Interviewer: The target is a TetR family transcriptional regulator from Vibrionaceae.

Target sequence: MNDRSFISHPNIIATMNEKKQRILAAAEKLLAELGFHGLSMQMVAKEANVAAGTIYRYFNDKEDLLNQLHDHILSYIAAQISHNIVDSMPIKQRYRTMWLNLWHMTINGDAPLVIRGQFQSLPCQNKQDRIRLSQKLFSPVATMFNDGKACGLFKDLDNEVLSVLSLETSCSLARRQIHRGLEISDDEIEAVINASWDAITLH

Starting minibinder: MSARRRRRVERELERQVEEGNNRYWLLLSFFRSFFDDDDDDGDGFLFSFFRLLLSLFISDDEYDSFLRSVS

Predicted structure:
């Protein structure tokens, strides 16, 4: 392969990101198939189509690889939950968008999460950073429920209860479609969104 | 969420990892990232996100079985 670059650092940076992404995607796949103890750095390098020594340019060891994989998956999930949501949207539109984001993320769960998303976040370096990232994961959903309760739109229930009655129906139905042969049309999806919205609103 | 509920969930995830159920390693790692031993975890909403993660990683039968075991 004759990889000559007449252009500066941008090509090198893109190549490094691409290899790192392939390594993380390979690690996610192999972790799911073989588990933590069955996975080795050599297996990951082979699956990612990178030289065995190249993996160590990006990751110190298996623990570092899996910690960075963890951080990338959480960042992807956070980005997917809040996809196409802005604070100025009416609460019902935020709800519908979140419901659909959860549906699409769950229904498409066969593909490695690392491949489907763009990585915008740096890996977390310690436990406190991971807690902060996790709090970001639930912040848009909690804000929506809290806003709706504050303005009198939603029933005054704990956010976990609101979630079970509403957003979690998205994941529940998607699991049944994937694993139990349930088939839901686009029109039925809209009906479910509206029904689950009605379940949490004051009448 | 109570510290007792959190510890029940963590112990069951640990048991699943010890039994070689591969997908639970990531779930355990994510669960630990939601809760600090020293932090106030009065926001029961974090368990809803954990159920989301269960939905992404395990089958419907496993999902129901896991939740029964920690309830």
């Amino acid at each position: 392969m004759n990889d000559r670059s007449f252009i500066s650092h941008p090509n090198i940076i893109a190549t490094m990101n691409e290899k790192k992404q392939r390594i993380l995607a390979a690690a996610e796949k192999l972790l799911a198939e073989l588990g933590f103890h069955g996975l080795s750095m050599q297996m990951v390098a082979k699956e990612a189509n990178v030289a065995a020594g190249t993996i160590y340019r990006y990751f110190n060891d298996k623990e570092d690889l899996l910690n960075q994989l963890h951080d990338h998956i959480l960042s992807y999930i956070a980005a997917q939950i809040s996809h196409n949501i802005v604070d100025s949207m009416p609460i019902k539109q935020r709800y519908r968008t979140m419901w659909l984001n959860l549906w699409h993320m769950t229904i498409n769960g066969d593909a490695p999460l690392v491949i489907r998303g763009q990585f915008q976040s740096l890996p977390c370096q310690n436990k406190q950073d991971r807690i902060r990232l996790s709090q970001k994961l639930f912040s848009p959903v909690a804000t929506m429920f809290n806003d709706g309760k504050a303005c009198g739109l939603f029933k005054d229930l704990d956010n976990e209860v609101l979630s079970v009655l509403s957003l979690e129906t998205s994941c529940s139905l998607a699991r049944r479609q994937i694993h139990r042969g349930l088939e839901i049309s686009d029109d039925e999806i809209e009906a479910v969104i509206n029904a689950s919205w009605d379940a949490i609103t004051l009448h | 969420m109570s510290a007792r509920r959190r510890r029940r969930v963590e112990r069951e995830l640990e048991r699943q990892v010890e039994e070689g159920n591969n997908r639970y390693w990531l779930l355990l790692s994510f669960f630990r990232s939601f809760f600090d031993d020293d932090d106030d975890d009065g926001d029961g909403f974090l368990f809803s996100f954990f159920r989301l993660l269960l939905s992404l990683f395990i089958s419907d039968d496993e999902y129901d079985s896991f939740l029964r075991s920690v309830s």

Designer: All the structures here are computer models, and every binding outcome is a prediction drawn from them, not a measurement.

Interviewer: The first swap is R23K, in the binder's second helix, where the arginine has no lasting contact with the target. Should it be avoided?

Designer: No, it boosts predicted binding, so this becomes the working design. The lysine keeps the positive charge and makes no lasting contact either. Elsewhere, binder S29 gains a hydrogen bond to target H70, while binder D36 leaves target I131. Any benefit seems to be indirect.

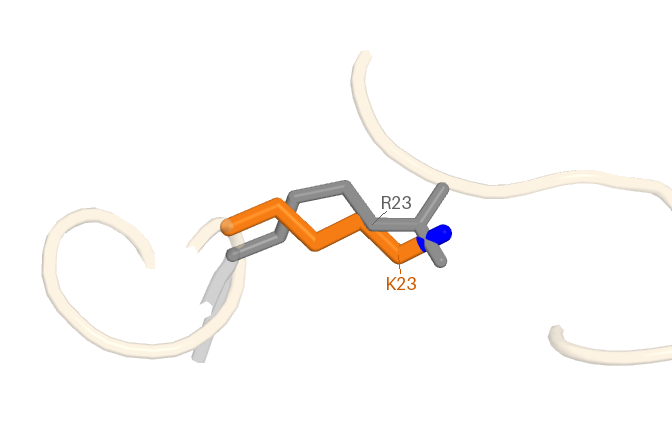
R23K, with the old side chain gray and the new one orange; target residues, blue in these close-ups, are too distant to appear here. Only one of the repeated predictions is pictured each time, with dashes for its possible hydrogen bonds; a bond that most other predictions lack is treated as absent in the text.

Interviewer: In the binder's first helix, R5 forms a salt bridge with target E160. In its third, F49 rests against target F138 and V141. Does combining R5V and F49H cost us anything?

Designer: Yes, much of the predicted binding is lost, and the model cannot place the binder reliably. Valine cannot form the salt bridge, and histidine brings polarity to a greasy patch. Either could be responsible.

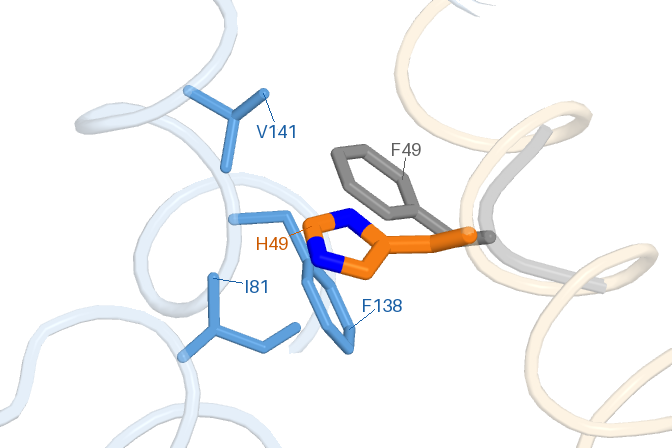
F49H overlaid on the earlier design's pose, with target I81, F138 and V141.

Interviewer: Binder N22, in the second helix, touches target A32, L34 and G35 and hydrogen-bonds to the backbone of E33. Suppose we introduce N22P. What happens?

Designer: Predicted binding weakens, so we keep asparagine. Proline lies against target A32, E33 and L34 but cannot donate the hydrogen bond, which may contribute. Farther away, binder S55 and D60 lose contacts with target R175.

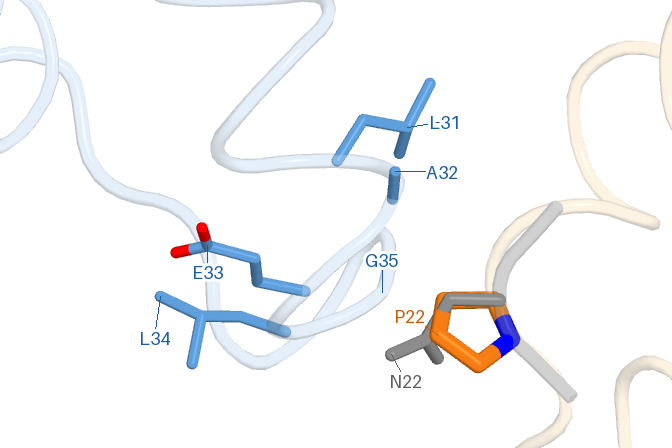
N22P beside the target stretch from L31 to G35.

Interviewer: Binder F34 sits late in the second helix, against target L74, S134 and F138. Would F34V strengthen the grip?

Designer: No, the modeled grip is far weaker. Valine only grazes target I131 and S134, and binder S33 and D37 lose their polar links to target S134 and K127. Valine is probably too short to fill the space the ring occupies.

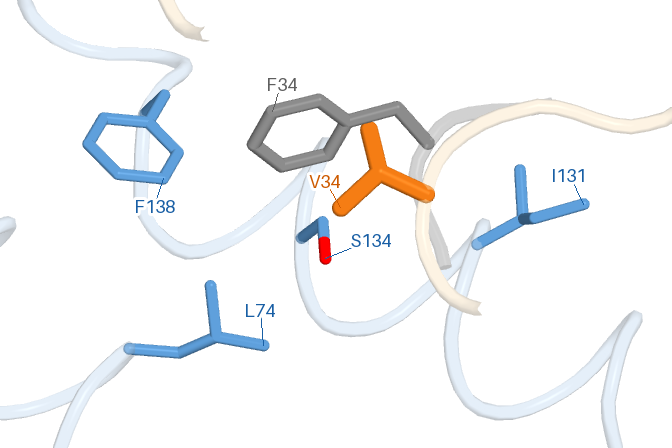
F34V with target L74, I131, S134 and F138.

Interviewer: Binder L26, also in the second helix, leans on target L31. Briefly: L26I and binding?

Designer: It badly impairs predicted binding, and no trustworthy pose emerges. Isoleucine is the same size but branches nearer the backbone, which may suit the helix or the pocket less well. Without a pose, that remains a guess.

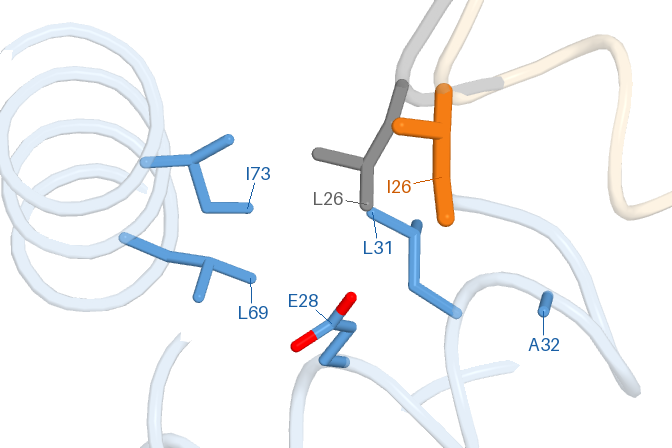
L26I with nearby target residues including L31, A32, L69 and I73.

Interviewer: One turn along, binder F30 lies across target H70, I73 and L74. Should F30I be avoided?

Designer: Yes, predicted binding drops sharply. Of those neighbors, isoleucine reaches only H70, and the hydrogen bond to that histidine passes from binder S29 to S33. The broad aromatic ring seems to cover hydrophobic surface that a compact side chain misses.

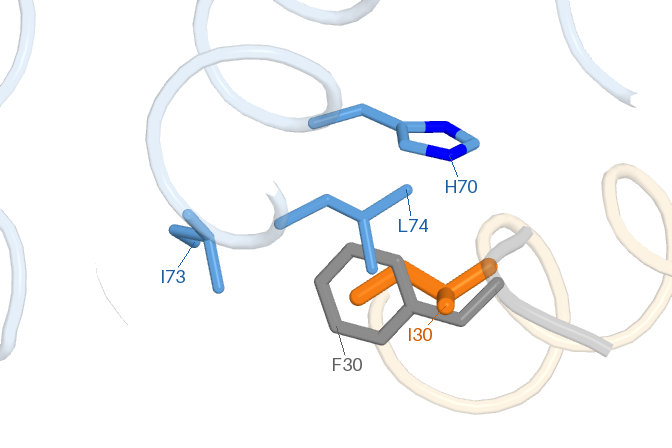
F30I with target H70, I73 and L74.

Interviewer: Binder D37, in the loop after that helix, makes a salt bridge with target K127. Does D37Q cost us anything?

Designer: Yes, some predicted binding is lost. Glutamine finds no stable partner, and binder S48 loses its hydrogen bond to target S163. The negative charge probably helps tether this loop to the lysine.

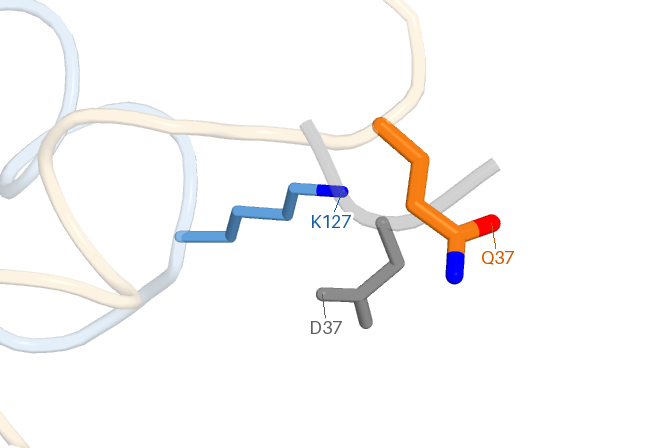
D37Q with target K127.

Interviewer: Binder F47, in the third helix, only brushes target E160. Suppose it becomes glutamine, F47Q?

Designer: Binding is expected to weaken greatly, and the model settles on no dependable pose. So faint a contact doesn't explain that. The phenylalanine may support the binder's own fold.

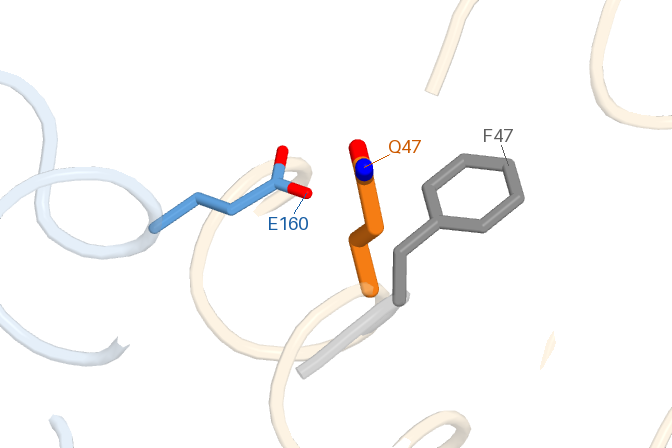
F47Q overlaid on the earlier design's pose, with target E160.

Interviewer: In the binder's fourth helix, D60 touches target H179 and forms salt bridges with R175 and R180. Would D60N strengthen the grip?

Designer: No, it weakens the predicted grip severely. Asparagine still touches H179 and hydrogen-bonds to R175, but both salt bridges go, as does one between binder D64 and target R180. Since the shape hardly changes, charge is probably what this arginine-rich patch needs.

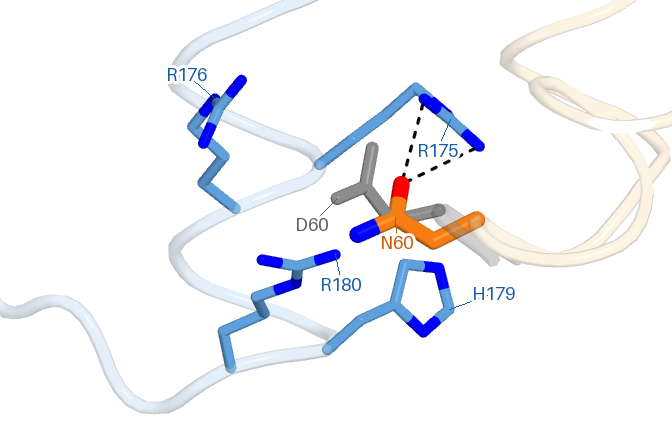
D60N with target R175, R176, H179 and R180.

Interviewer: Next, N22P returns alongside L52I. Binder N22 still contacts target A32 through G35, and L52, in the third helix, nestles against target I81, L102 and M105. Briefly: this pair and binding?

Designer: It improves predicted binding, and both swaps join R23K in the working design. P22 touches target A32 and E33, while I52 meets L102 and C171. Binder L53 gains contact with target L74 as F34 loses it, and binder S55 reaches target C171. Because N22P alone fares worse, L52I appears to make the difference, perhaps by reseating the third helix. We don't know how it does without the proline.

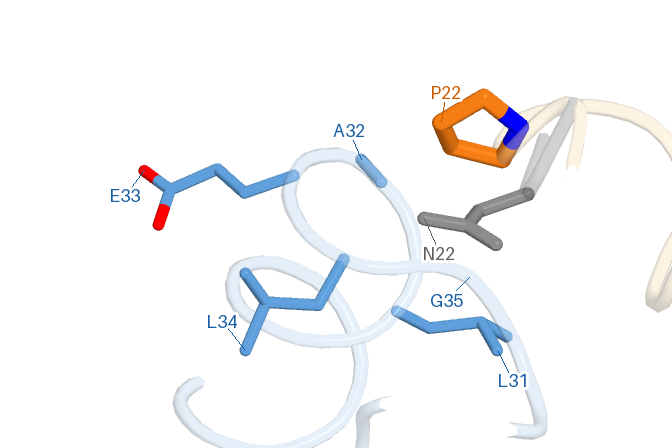
N22P, one swap of the pair, beside target L31 to G35.

Interviewer: Back to binder F49, which contacts target F138 and V141. Should F49I be avoided?

Designer: No, predicted binding rises, and the working design takes it on. Isoleucine keeps only F138, but binder F34 regains target L74 and binder R51 settles against target E168. A smaller side chain that stays hydrophobic, unlike the earlier histidine, may let its neighbors fit better.

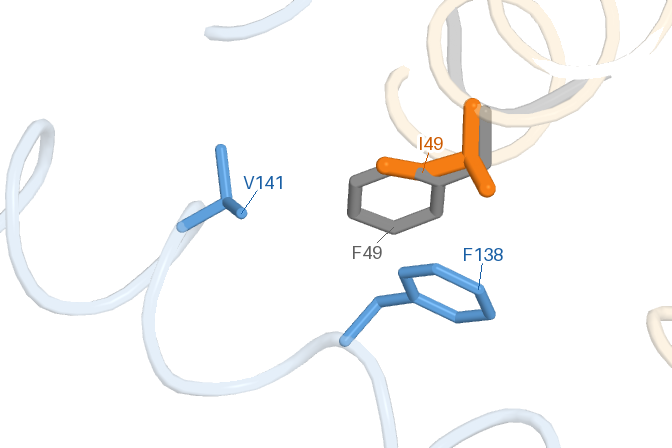
F49I with target F138 and V141.

Interviewer: That R51, in the binder's third helix, forms salt bridges with target E160 and E168. Does R51E cost us anything?

Designer: Yes, the predicted loss is large. Glutamate makes only glancing contact with E168, and binder S48 loses its hydrogen bond to target S163. New backbone hydrogen bonds to target R175 don't compensate. Placing an acid beside two acids likely turns attraction into repulsion.

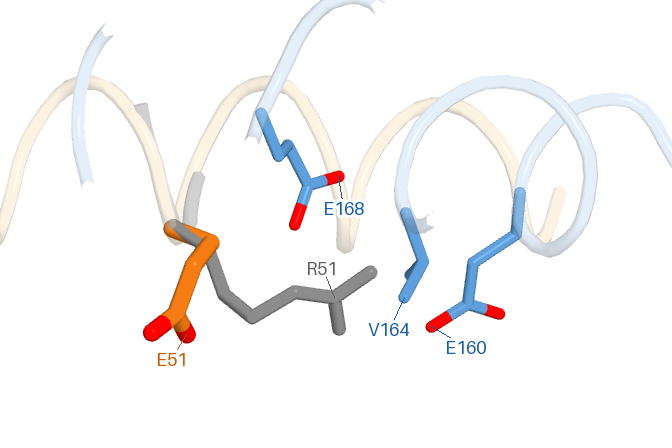
R51E with target E160, V164 and E168.

Interviewer: Binder F34 now touches target L74, S134 and F138, with a backbone hydrogen bond to Q135. Suppose we introduce F34Q?

Designer: Binding would probably be far weaker, according to the model. Glutamine touches target I131 and hydrogen-bonds to S134 and the backbone of R130, but leaves L74 and F138. Binder R5, P22 and L26 lose contacts too. As with valine, the likely problem is the missing hydrophobic bulk, which polar bonds don't replace.

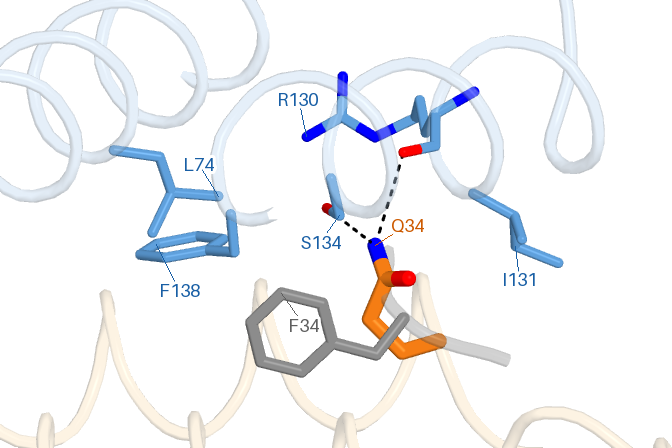
F34Q with target L74, R130, I131, S134 and F138.

Interviewer: Binder S59, in the loop before the fourth helix, touches target H179. Would S59Y strengthen the grip?

Designer: No, the computed grip weakens. Tyrosine still touches H179 and finds no new partner, while binder S48 and R51 lose contacts with target S163 and E168. The big ring may nudge the binder out of position, though the contacts don't establish that.

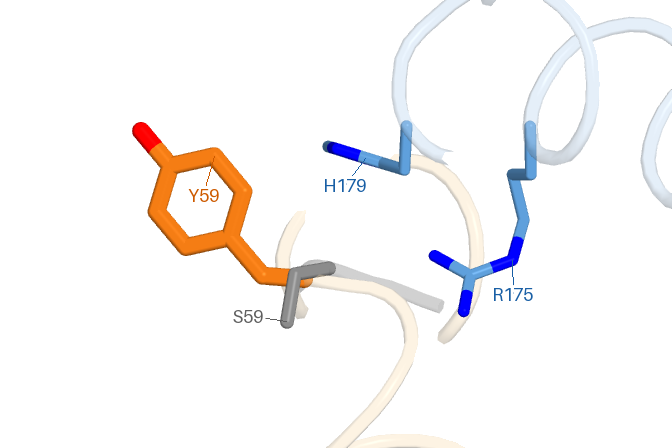
S59Y with target R175 and H179.

Interviewer: Now F34L with L53I. Binder F34 sits against target L74, S134 and F138, and L53, in the third helix, against target L74 and I77. Briefly: the effect on binding?

Designer: Essentially none is predicted, and the working design stays as it is. L34 on the binder keeps target S134, F138 and the backbone bond to Q135, and I53 keeps target I77. Both let go of L74. Leucine may be tolerated because it still reaches F138, which valine and glutamine miss, though the second swap complicates the comparison.

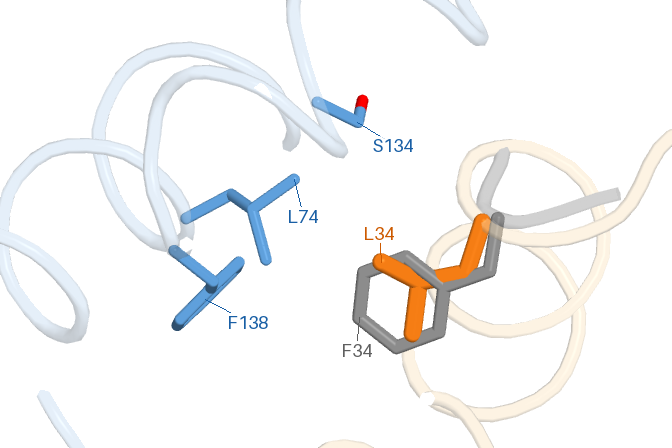
F34L with target L74, S134 and F138.

Interviewer: Binder F35, in a loop, skims target I131, and G44, early in the third helix, skims target E160. Should F35E with G44P be avoided?

Designer: Yes, predicted binding falls steeply and the pose shifts. E35 makes a backbone hydrogen bond with target K127, and P44 stays marginal to the interface. Binder W25 gains target L69 and H70, while binder R5, P22 and L26 lose contacts. Proline could strain the helix, or losing the ring could unsettle the loop; we can't separate them.

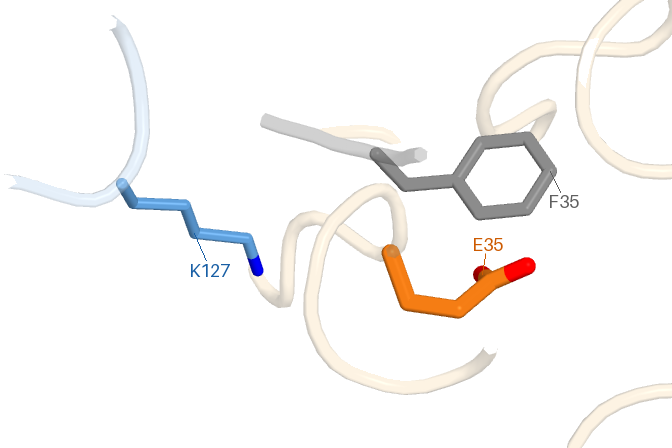
F35E with target K127.

Interviewer: Does D36S with G44N cost us anything? Binder D36, in the same loop, lightly touches target Q128 and I131, and G44 is again just within reach of target E160.

Designer: No cost; predicted binding holds about level, so we keep the working design. Serine and asparagine make the same faint contacts. These positions appear peripheral enough to accept small polar side chains, at least together.

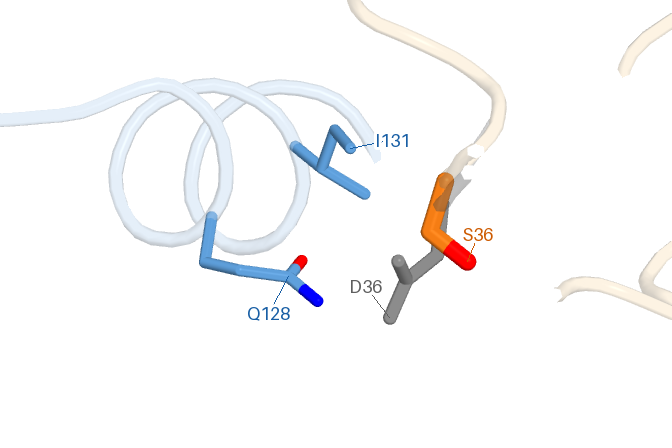
D36S with target Q128 and I131.

Interviewer: Suppose F30I is combined with I49L. Binder F30 spans target H70, I73 and L74, and I49 touches target F138. What happens?

Designer: Predicted binding weakens, and neither swap is kept. L49 retains F138, but I30 again reaches only H70. Binder S29 loses its hydrogen bond to that histidine, and binder L53 and S55 leave target L74 and C171. Losing the ring is a plausible cause, given the earlier F30I. The drop is milder here, but the working design has changed, so we can't credit the leucine.

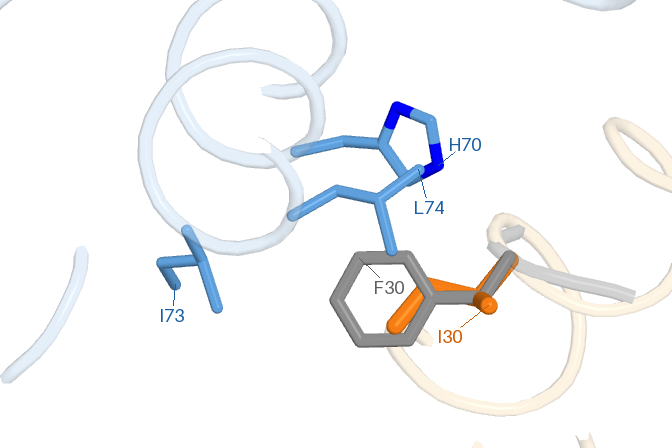
F30I, from the design that also carries I49L, with target H70, I73 and L74.

Interviewer: Which design comes out best overall?

Designer: The one carrying N22P, R23K, F49I and L52I. It is predicted to bind far better than the starting design, with a confidently modeled interface.

Final sequence: MSARRRRRVERELERQVEEGNPKYWLLLSFFRSFFDDDDDDGDGFLFSIFRILLSLFISDDEYDSFLRSVS

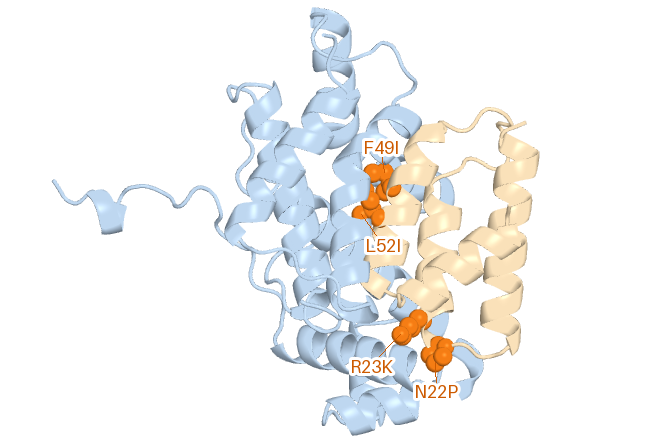
The final complex, with the target pale blue, the binder pale orange and the side chains that differ from the start as orange spheres.

Interviewer: So what does this target want from a binder?

Designer: The predictions favor a closely fitted hydrophobic center on the binder's second and third helices. That means leucine at 26 against target L31, an aromatic ring at 30 across target H70, I73 and L74, and a hydrophobic residue at 34 long enough to reach target F138. Isoleucine is favored at 49, and at 52 in the company of P22. Binder W25, F45 and L56 add to the packing, though they are untested.

Around that center, the models favor complementary charges: binder R51 facing target E160 and E168, binder D37 facing target K127, and binder D60, supported by D61 and D64, at the patch formed by target R175 and R180.

They argue against isoleucine at binder positions 26 and 30, short or polar side chains at 34, tyrosine at 59, and neutralizing or reversing those paired charges. They also favor keeping binder F47, even though it hardly meets the target.